Substitutions in a minibinder against an AMIN domain-containing protein

The starting design was a 67-residue minibinder that laid two of its strands along strands of its target, an AMIN domain-containing protein from Chloroflexota. All structures and binding effects described here were computed rather than measured, and may be mistaken.

Target sequence: MPPSSQELDAPEDNPNKEFFFPDLEELNISKLPPEEVRILKLAAEPYPDGTRVRINLDMTPYQMRPHLDMVLLNPQGKVIADVSIIEPMAWKQEFTVHLREARQDGEYKLAIRLFYPPRDEEDPKLFRLDIPVENTDFKELTFEISEGGA

Starting binder sequence: GEYDLEIINPGPFSPRSYIKIRFYDENGNKVEIEFYLADYPYNEPVPKTVYDEDGNPVDVVVIIRYR

Computed backbone of the complex, before any changes:
Amino acid sequence: MPPSSQELDAPEDNPNKEFFFPDLEELNISKLPPEEVRILKLAAEPYPDGTRVRINLDMTPYQMRPHLDMVLLNPQGKVIADVSIIEPMAWKQEFTVHLREARQDGEYKLAIRLFYPPRDEEDPKLFRLDIPVENTDFKELTFEISEGGA
Amino acid sequence: GEYDLEIINPGPFSPRSYIKIRFYDENGNKVEIEFYLADYPYNEPVPKTVYDEDGNPVDVVVIIRYR
Repeated sequence: MPPSSQELDAPEDNPNKEFFFPDLEELNISKLPPEEVRILKLAAEPYPDGTRVRINLDMTPYQMRPHLDMVLLNPQGKVIADVSIIEPMAWKQEFTVHLREARQDGEYKLAIRLFYPPRDEEDPKLFRLDIPVENTDFKELTFEISEGGA
Repeated sequence: GEYDLEIINPGPFSPRSYIKIRFYDENGNKVEIEFYLADYPYNEPVPKTVYDEDGNPVDVVVIIRYR
């Protein structure tokens, strides 16, 4: 599989899309070491049905792929979903999560930590996820599920 | 609304790229879905049976989309 620092969609703002290929400058996007990687955008948008949430996450282009742990909390502060994303190839992530509890209106919270766990000493391809590490970055937001909006 | 997890344009997959998601219902019962992104087709729903903490089967559907 050919390596790619990113699989950016062809720029939507490029009027000559049909002959556009990522040029060498896009392939050479400056990527930063782990200590410089940050969460640049985090968004959570509930669907009108109140049981699905679309999540968008943008990160600093990175030299080394991070780990992400994300938790979603209901209005009572209980964790109703958590997501681990290990070594994503794309620094932009978009996904939809279907909540398994009954629809509940109120204020929800999404929190995400970005980190680089230590590698296993005997097999450097494995990670020691049992060892706590400080977050390289952390972001949180709240969003509301409501019947009518206002 | 019929997919438990939908991932949009995740980019190329490394063999090590991995997702784990845990859902909790009102009673704290956990359902877990985990997979390597490279194992999934694009634009095709993938049904799976997973098991909750009590050993009950739960059917879930995952889709990875290109848009």

Binder residues Asp4, Glu6 and Ile8, in and just before the first strand, formed backbone hydrogen bonds with target His98, Thr96 and Glu94. In the second strand, Tyr18, Lys20, Arg22 and Tyr24 paired likewise with target Ile86, Ser84, Asp82 and Ile80. The connecting loop rested on target Met89, and salt bridges joined binder Asp4, Arg16 and Arg22 to target Arg100, Glu87 and Asp82. Each candidate carried binder substitutions chosen by a script and was compared with the template, the best design up to that point.

1. L5D and I8K altered the first strand, where Leu5 grazed target Phe95, Thr96 and Val97, and Ile8 paired with and lay against target Glu94. The candidate was predicted to bind much more weakly. It had no reliable pose. Charged side chains may have suited this partly nonpolar stretch poorly, though neither substitution was tested alone.

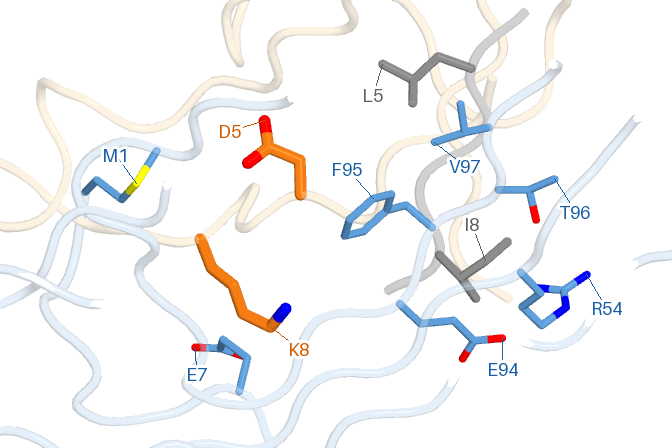
L5D and I8K overlaid on the template's pose, with old side chains gray, new ones orange and target residues, including Glu94, Phe95, Thr96 and Val97, blue. Each close-up shows one of several predicted models, with close polar atoms joined by dashes; the text follows the consensus of the predictions, so the two can differ.

2. Y24P replaced a second-strand tyrosine that lay against target Val79, Ile80 and Ala81 and hydrogen-bonded to Asp82 and the Ile80 backbone. Predicted binding was weaker. No dependable pose emerged, plausibly because proline lacks both the aromatic ring and the backbone NH used in strand pairing.

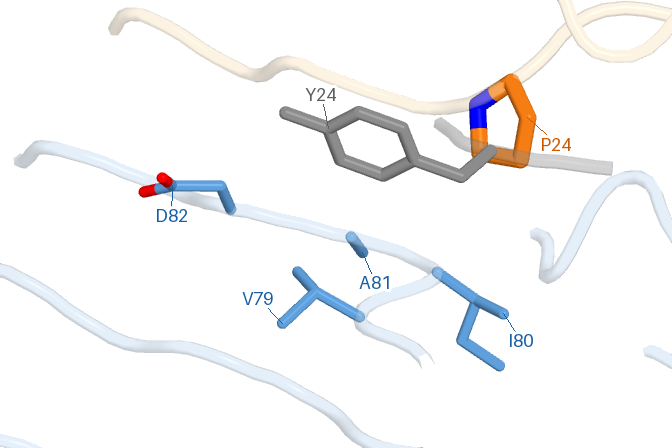
Y24P beside target Val79, Ile80, Ala81 and Asp82.

3. F13Y and S14E changed the connecting loop, where Phe13 brushed target Met89 and Ser14 rested against it. This pair was predicted to bind more weakly. Its placement was uncertain; a charge beside methionine may have been unfavorable, but the two effects could not be separated.

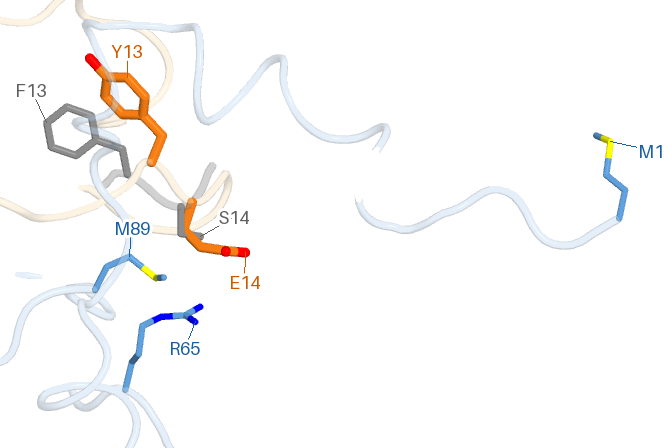
F13Y and S14E with target Arg65 and Met89.

4. P10M exchanged a loop proline in marginal contact with target Ala90 and Gln93. The substitution weakened predicted binding. The complex could not be modelled with confidence, and the proline's rigidity may have mattered more than its contacts.

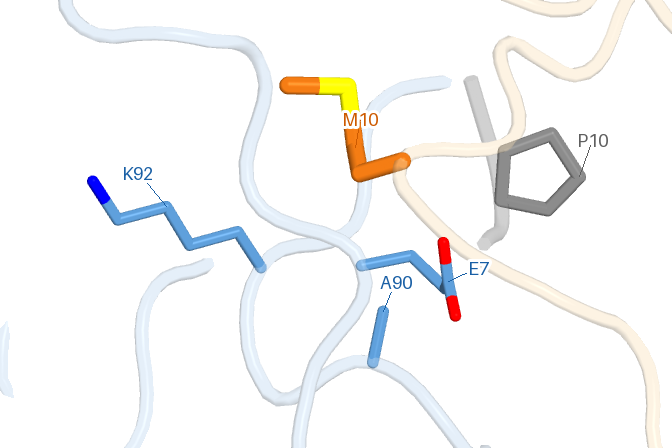
P10M overlaid on the template's pose, near target Ala90 and Lys92.

5. D4G and I8L came together. Asp4 had bonded to the backbone of target His98 and formed a salt bridge with Arg100, while Ile8 had paired with target Glu94. Binding was computed to be weaker. No clear pose resulted, and loss of the salt bridge was one possible cause.

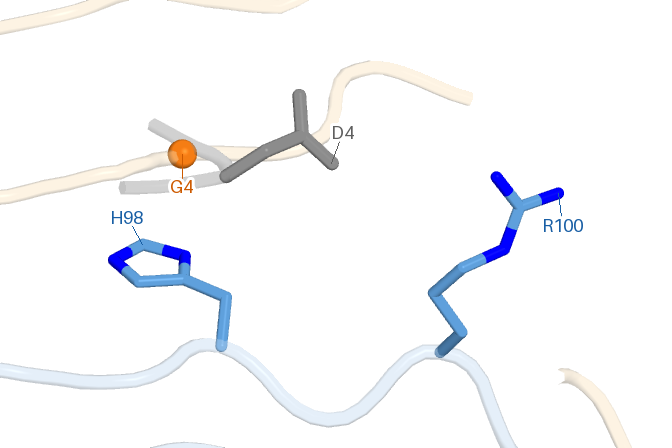
D4G with target His98 and Arg100.

6. I7Y enlarged a first-strand residue that leaned on target Phe95. Predicted binding was essentially unchanged, and the template was retained. Tyr7 kept that contact and added packing and a hydrogen bond with target Gln93, but binder Ile21 lost its contact with target Val97, perhaps offsetting the gain.

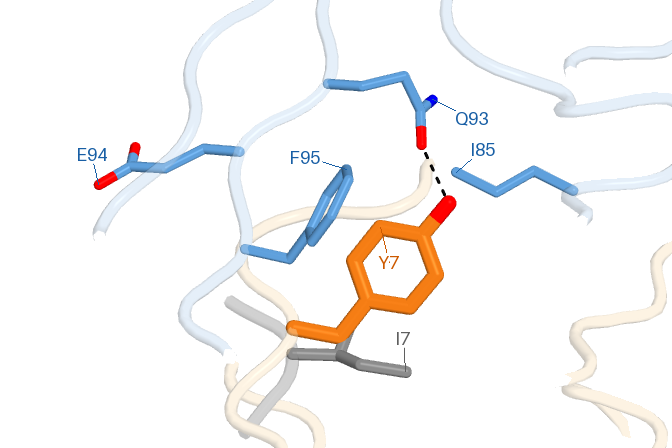
I7Y among target Ile85, Gln93, Glu94 and Phe95.

7. D4E lengthened the acid that engaged target His98 and Arg100, and Y18I replaced the tyrosine paired with and resting on target Ile86. The candidate was predicted to bind far more weakly. Without a trustworthy pose, the contacts could not show which substitution was responsible.

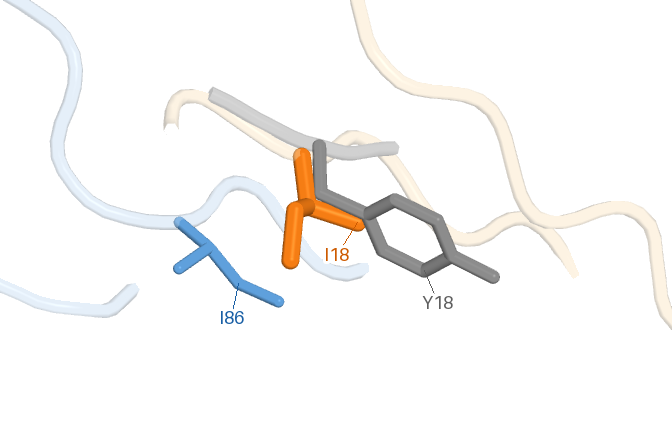
Y18I beside target Ile86.

8. D4Y put an aromatic ring in place of the aspartate that met target His98 and Arg100. Much weaker binding was predicted. The binder could not be placed reliably, possibly because a bulky, neutral residue could not supply the charge pairing with arginine.

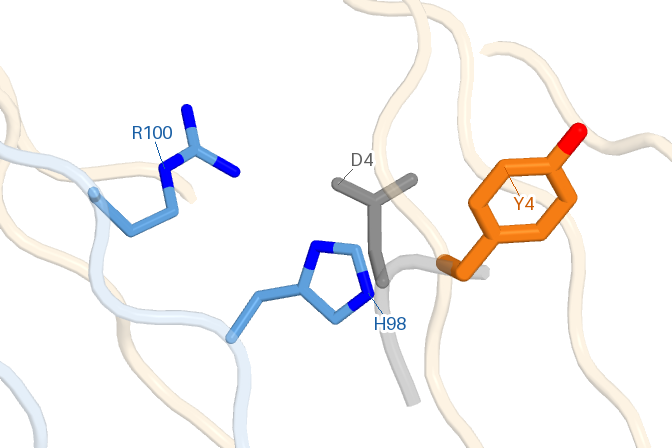
D4Y with target His98 and Arg100.

9. S17T added a methyl group to a loop serine that hydrogen-bonded to the backbone of target Glu87. This candidate was predicted to bind more tightly and became the template. Thr17 preserved the bond and also packed against Glu87, while binder Tyr66 gained contact with target Phe19. The branched side chain probably added contact surface and may have steadied the entry to the second strand.

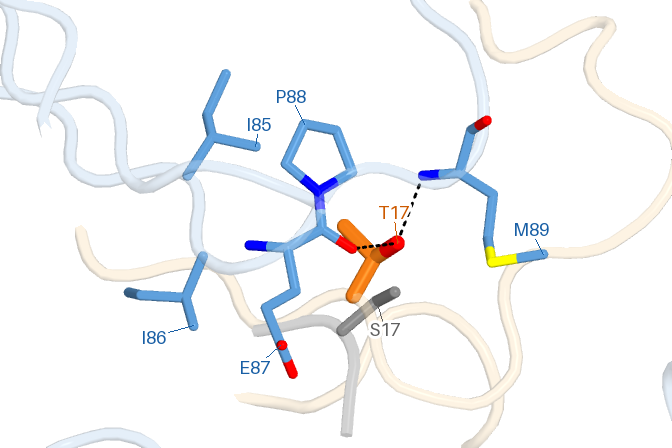
S17T near target Ile86, Glu87 and Pro88, with the earlier binder overlaid on the new pose.

10. E2I and D4E were made on the Thr17 template, where Glu2 had no lasting target contact and Asp4 still engaged target His98 and Arg100. Predicted binding weakened sharply. No reliable pose was found. D4E, shared with candidate 7, was a possible cause, although E2I could also have contributed.

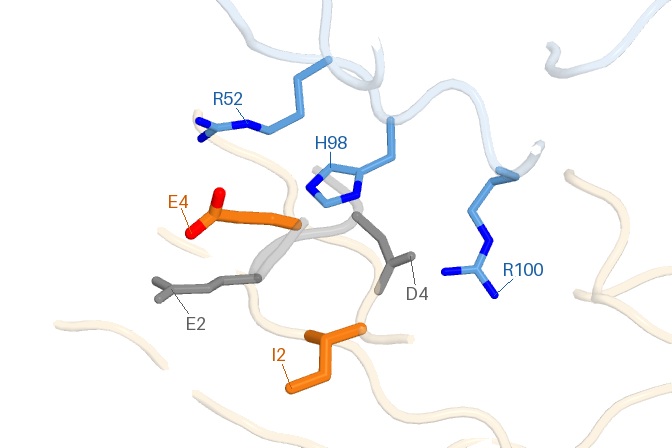
E2I and D4E with target Arg52, His98 and Arg100.

11. E6L replaced a first-strand glutamate whose backbone paired with target Thr96. The variant was predicted to bind much more weakly. Its pose was unresolved, and since leucine can make the same backbone bond, the contacts did not explain the loss.

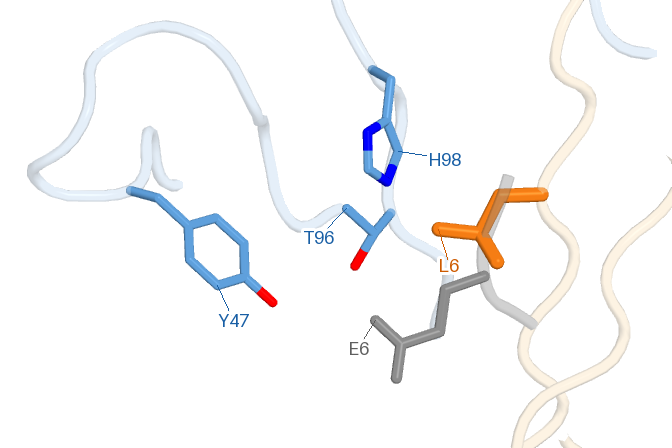
E6L near target Tyr47, Thr96 and His98.

12. K20Y and A38D changed a strand lysine paired with target Ser84 and a loop alanine that skimmed target Asn14. Computed binding was far weaker. No convincing pose remained, and either the added bulk or the shift toward negative charge could have been responsible.

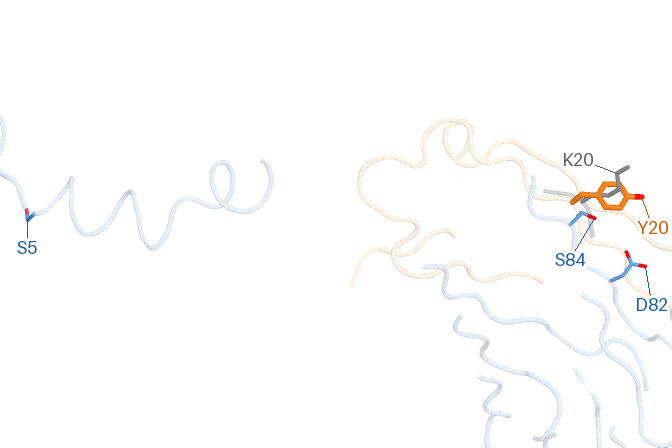
K20Y near target Asp82 and Ser84.

13. L5Q and F13V affected two lightly engaged residues: Leu5 bordered target Phe95 to Val97, and Phe13 brushed target Asn16, Lys17, Phe19, Phe20 and Met89. The candidate was predicted to bind much more weakly. It lacked a dependable pose. Together with candidates 1 and 3, this suggested that these nonpolar residues might matter despite their slight contacts, though neither was changed alone.

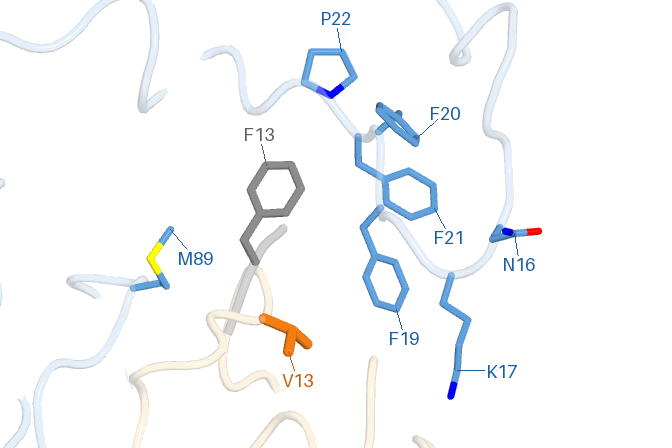
F13V with target Asn16, Lys17, Phe19, Phe20 and Met89.

14. Y18I, now on its own, replaced the tyrosine lying against target Ile86. Predicted binding stayed about the same, and the substitution was not kept. Ile18 maintained both the backbone bond and the packing, suggesting that the ring was dispensable in this template, although binder Tyr24 and Tyr66 lost contact with target Val79 and Phe19, respectively.

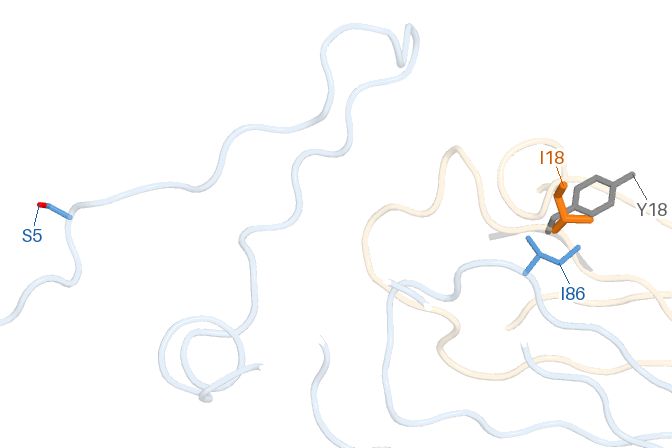
Y18I with target Ser5 and Ile86.

15. D4E alone added a methylene group to the residue linked to target His98 and Arg100. It was predicted to bind far more weakly. No pose could be assigned with confidence. Because the charge was conserved, the longer side chain probably fitted this template's geometry poorly, which could also account for candidates 7 and 10.

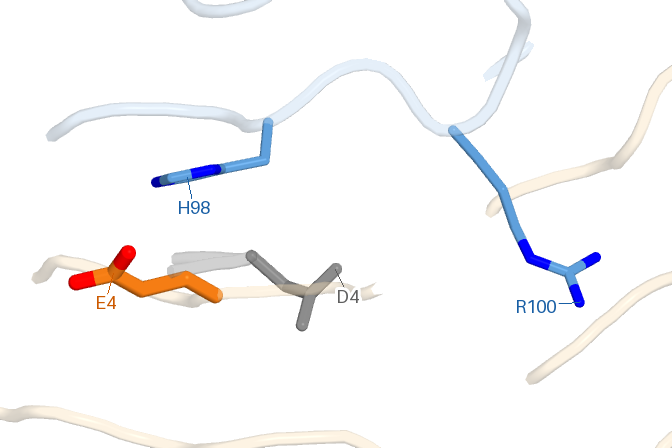
D4E beside target His98 and Arg100.

16. G11F placed a ring on a loop glycine that only grazed target Ala90. There was no appreciable change in predicted binding, so the template stood. Phe11 settled against target Met89 and Ala90, while binder Tyr66 lost contact with target Phe19, and these changes may have cancelled out.

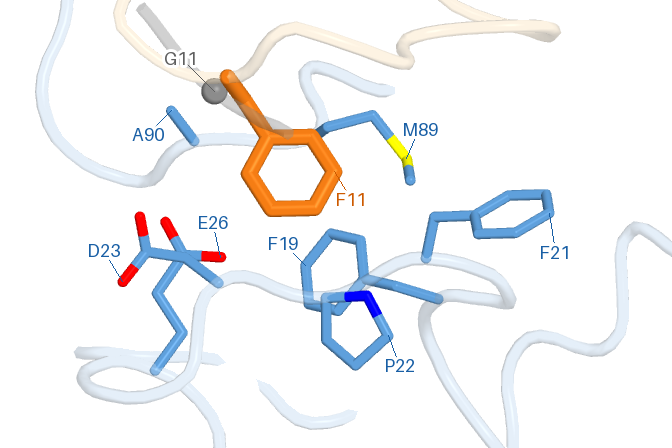
G11F near target Phe19, Pro22, Met89 and Ala90.

17. D4E was combined with I21Y. Asp4 had engaged target His98 and Arg100, and Ile21, in the second strand, had rested on target Val83. The candidate was predicted to bind much more tightly, and both substitutions entered the template. In a shifted pose, Tyr21 reached target Val83 and Val97, and Glu4 packed and formed a salt bridge with target Arg100 but lacked the His98 bond. Binder Lys20 gained packing against target Ser84 and Ile86, whereas binder Tyr24, Asp59 and Tyr66 lost contacts with target Val79, Arg100 and Phe19, respectively. Since D4E alone had been unfavorable, Tyr21 made the difference, perhaps by covering both valines and repositioning the binder to suit the longer acid. Whether I21Y needed D4E was not tested.

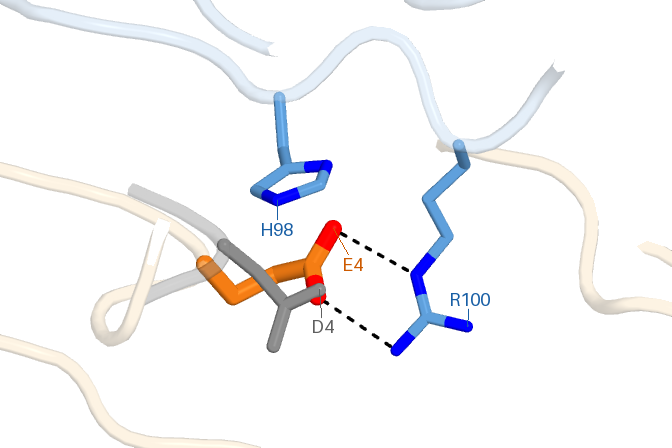
D4E with target His98 and Arg100.

18. E2I and Y18I were applied to the new template, in which Glu2 had no persistent target contact and Tyr18 paired with and lay on target Ile86. Much weaker binding was predicted. Ile2 remained unengaged and Ile18 kept the tyrosine's contacts, but target Arg100 lost both its salbridge with binder Glu4 and its packing with binder Phe23, which now touched target Ala81. Loosening around Arg100 may have caused the decline, which could not be assigned to either substitution.

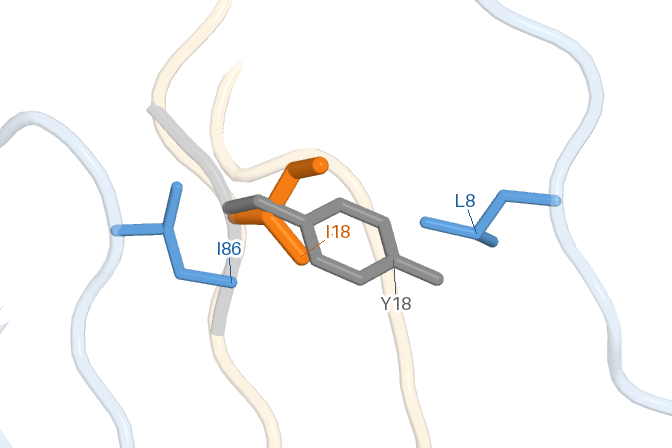
Y18I near target Leu8 and Ile86, with the earlier binder overlaid on the new pose.

19. G11F was repeated on this template, where Gly11 again had only a glancing contact with target Ala90. This time the candidate was predicted to bind far more weakly. Phe11 lay against target Pro22, Glu26, Met89 and Ala90, and the pose moved. Binder Tyr3, Glu4 and Ile7 gained contacts with target Arg100, His98 and Phe95, but the Glu4 salt bridge disappeared, as did the packing of binder Pro12 on target Met89. These losses apparently outweighed the additions.

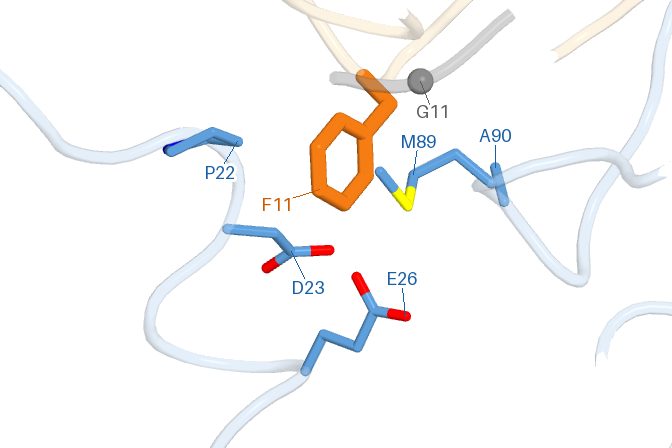
G11F among target Pro22, Asp23, Glu26, Met89 and Ala90.

The best design overall was candidate 17, which carried D4E, S17T and I21Y. It had a confidently modelled interface and was predicted to bind much more tightly than the starting design.

Final binder sequence: GEYELEIINPGPFSPRTYIKYRFYDENGNKVEIEFYLADYPYNEPVPKTVYDEDGNPVDVVVIIRYR

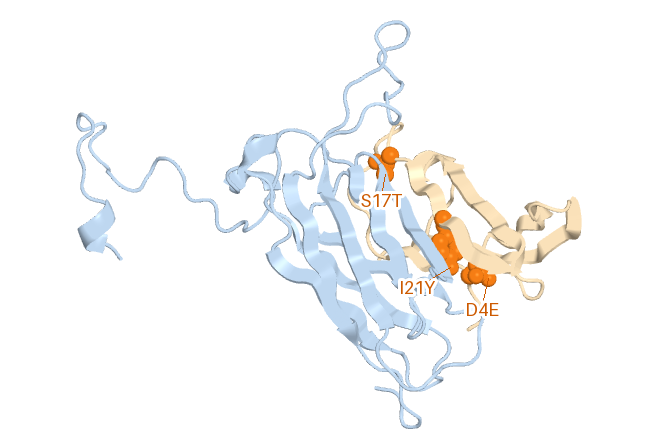
The final complex, with the target pale blue, the binder pale orange and the side chains changed by D4E, S17T and I21Y as orange spheres.

The predictions favored a binder that kept both strands paired with the target, through positions 6 and 8 opposite target Thr96 and Glu94, and positions 18, 20 and 22 opposite target Ile86, Ser84 and Asp82. They preferred threonine to serine at binder position 17, where it both bonded to and packed against target Glu87. They also favored tyrosine at position 21 over target Val83 and Val97, together with an acid at position 4 that reached target Arg100; glutamate served there only alongside Tyr21. The best design retained binder Arg16 and Arg22 against target Glu87 and Asp82, and the small loop residues Pro12 and Ser14 against target Met89, although none of these was varied alone.

In the binder, the predictions disfavored neutral replacements at position 4, leucine at 6, methionine in place of Pro10, proline at 24 and, in the final pose, phenylalanine at 11. Polar replacements for Leu5 were also suspect, though seen only in pairs. Extra contacts did not by themselves improve predicted binding, and the effect of a substitution could change with the template that carried it.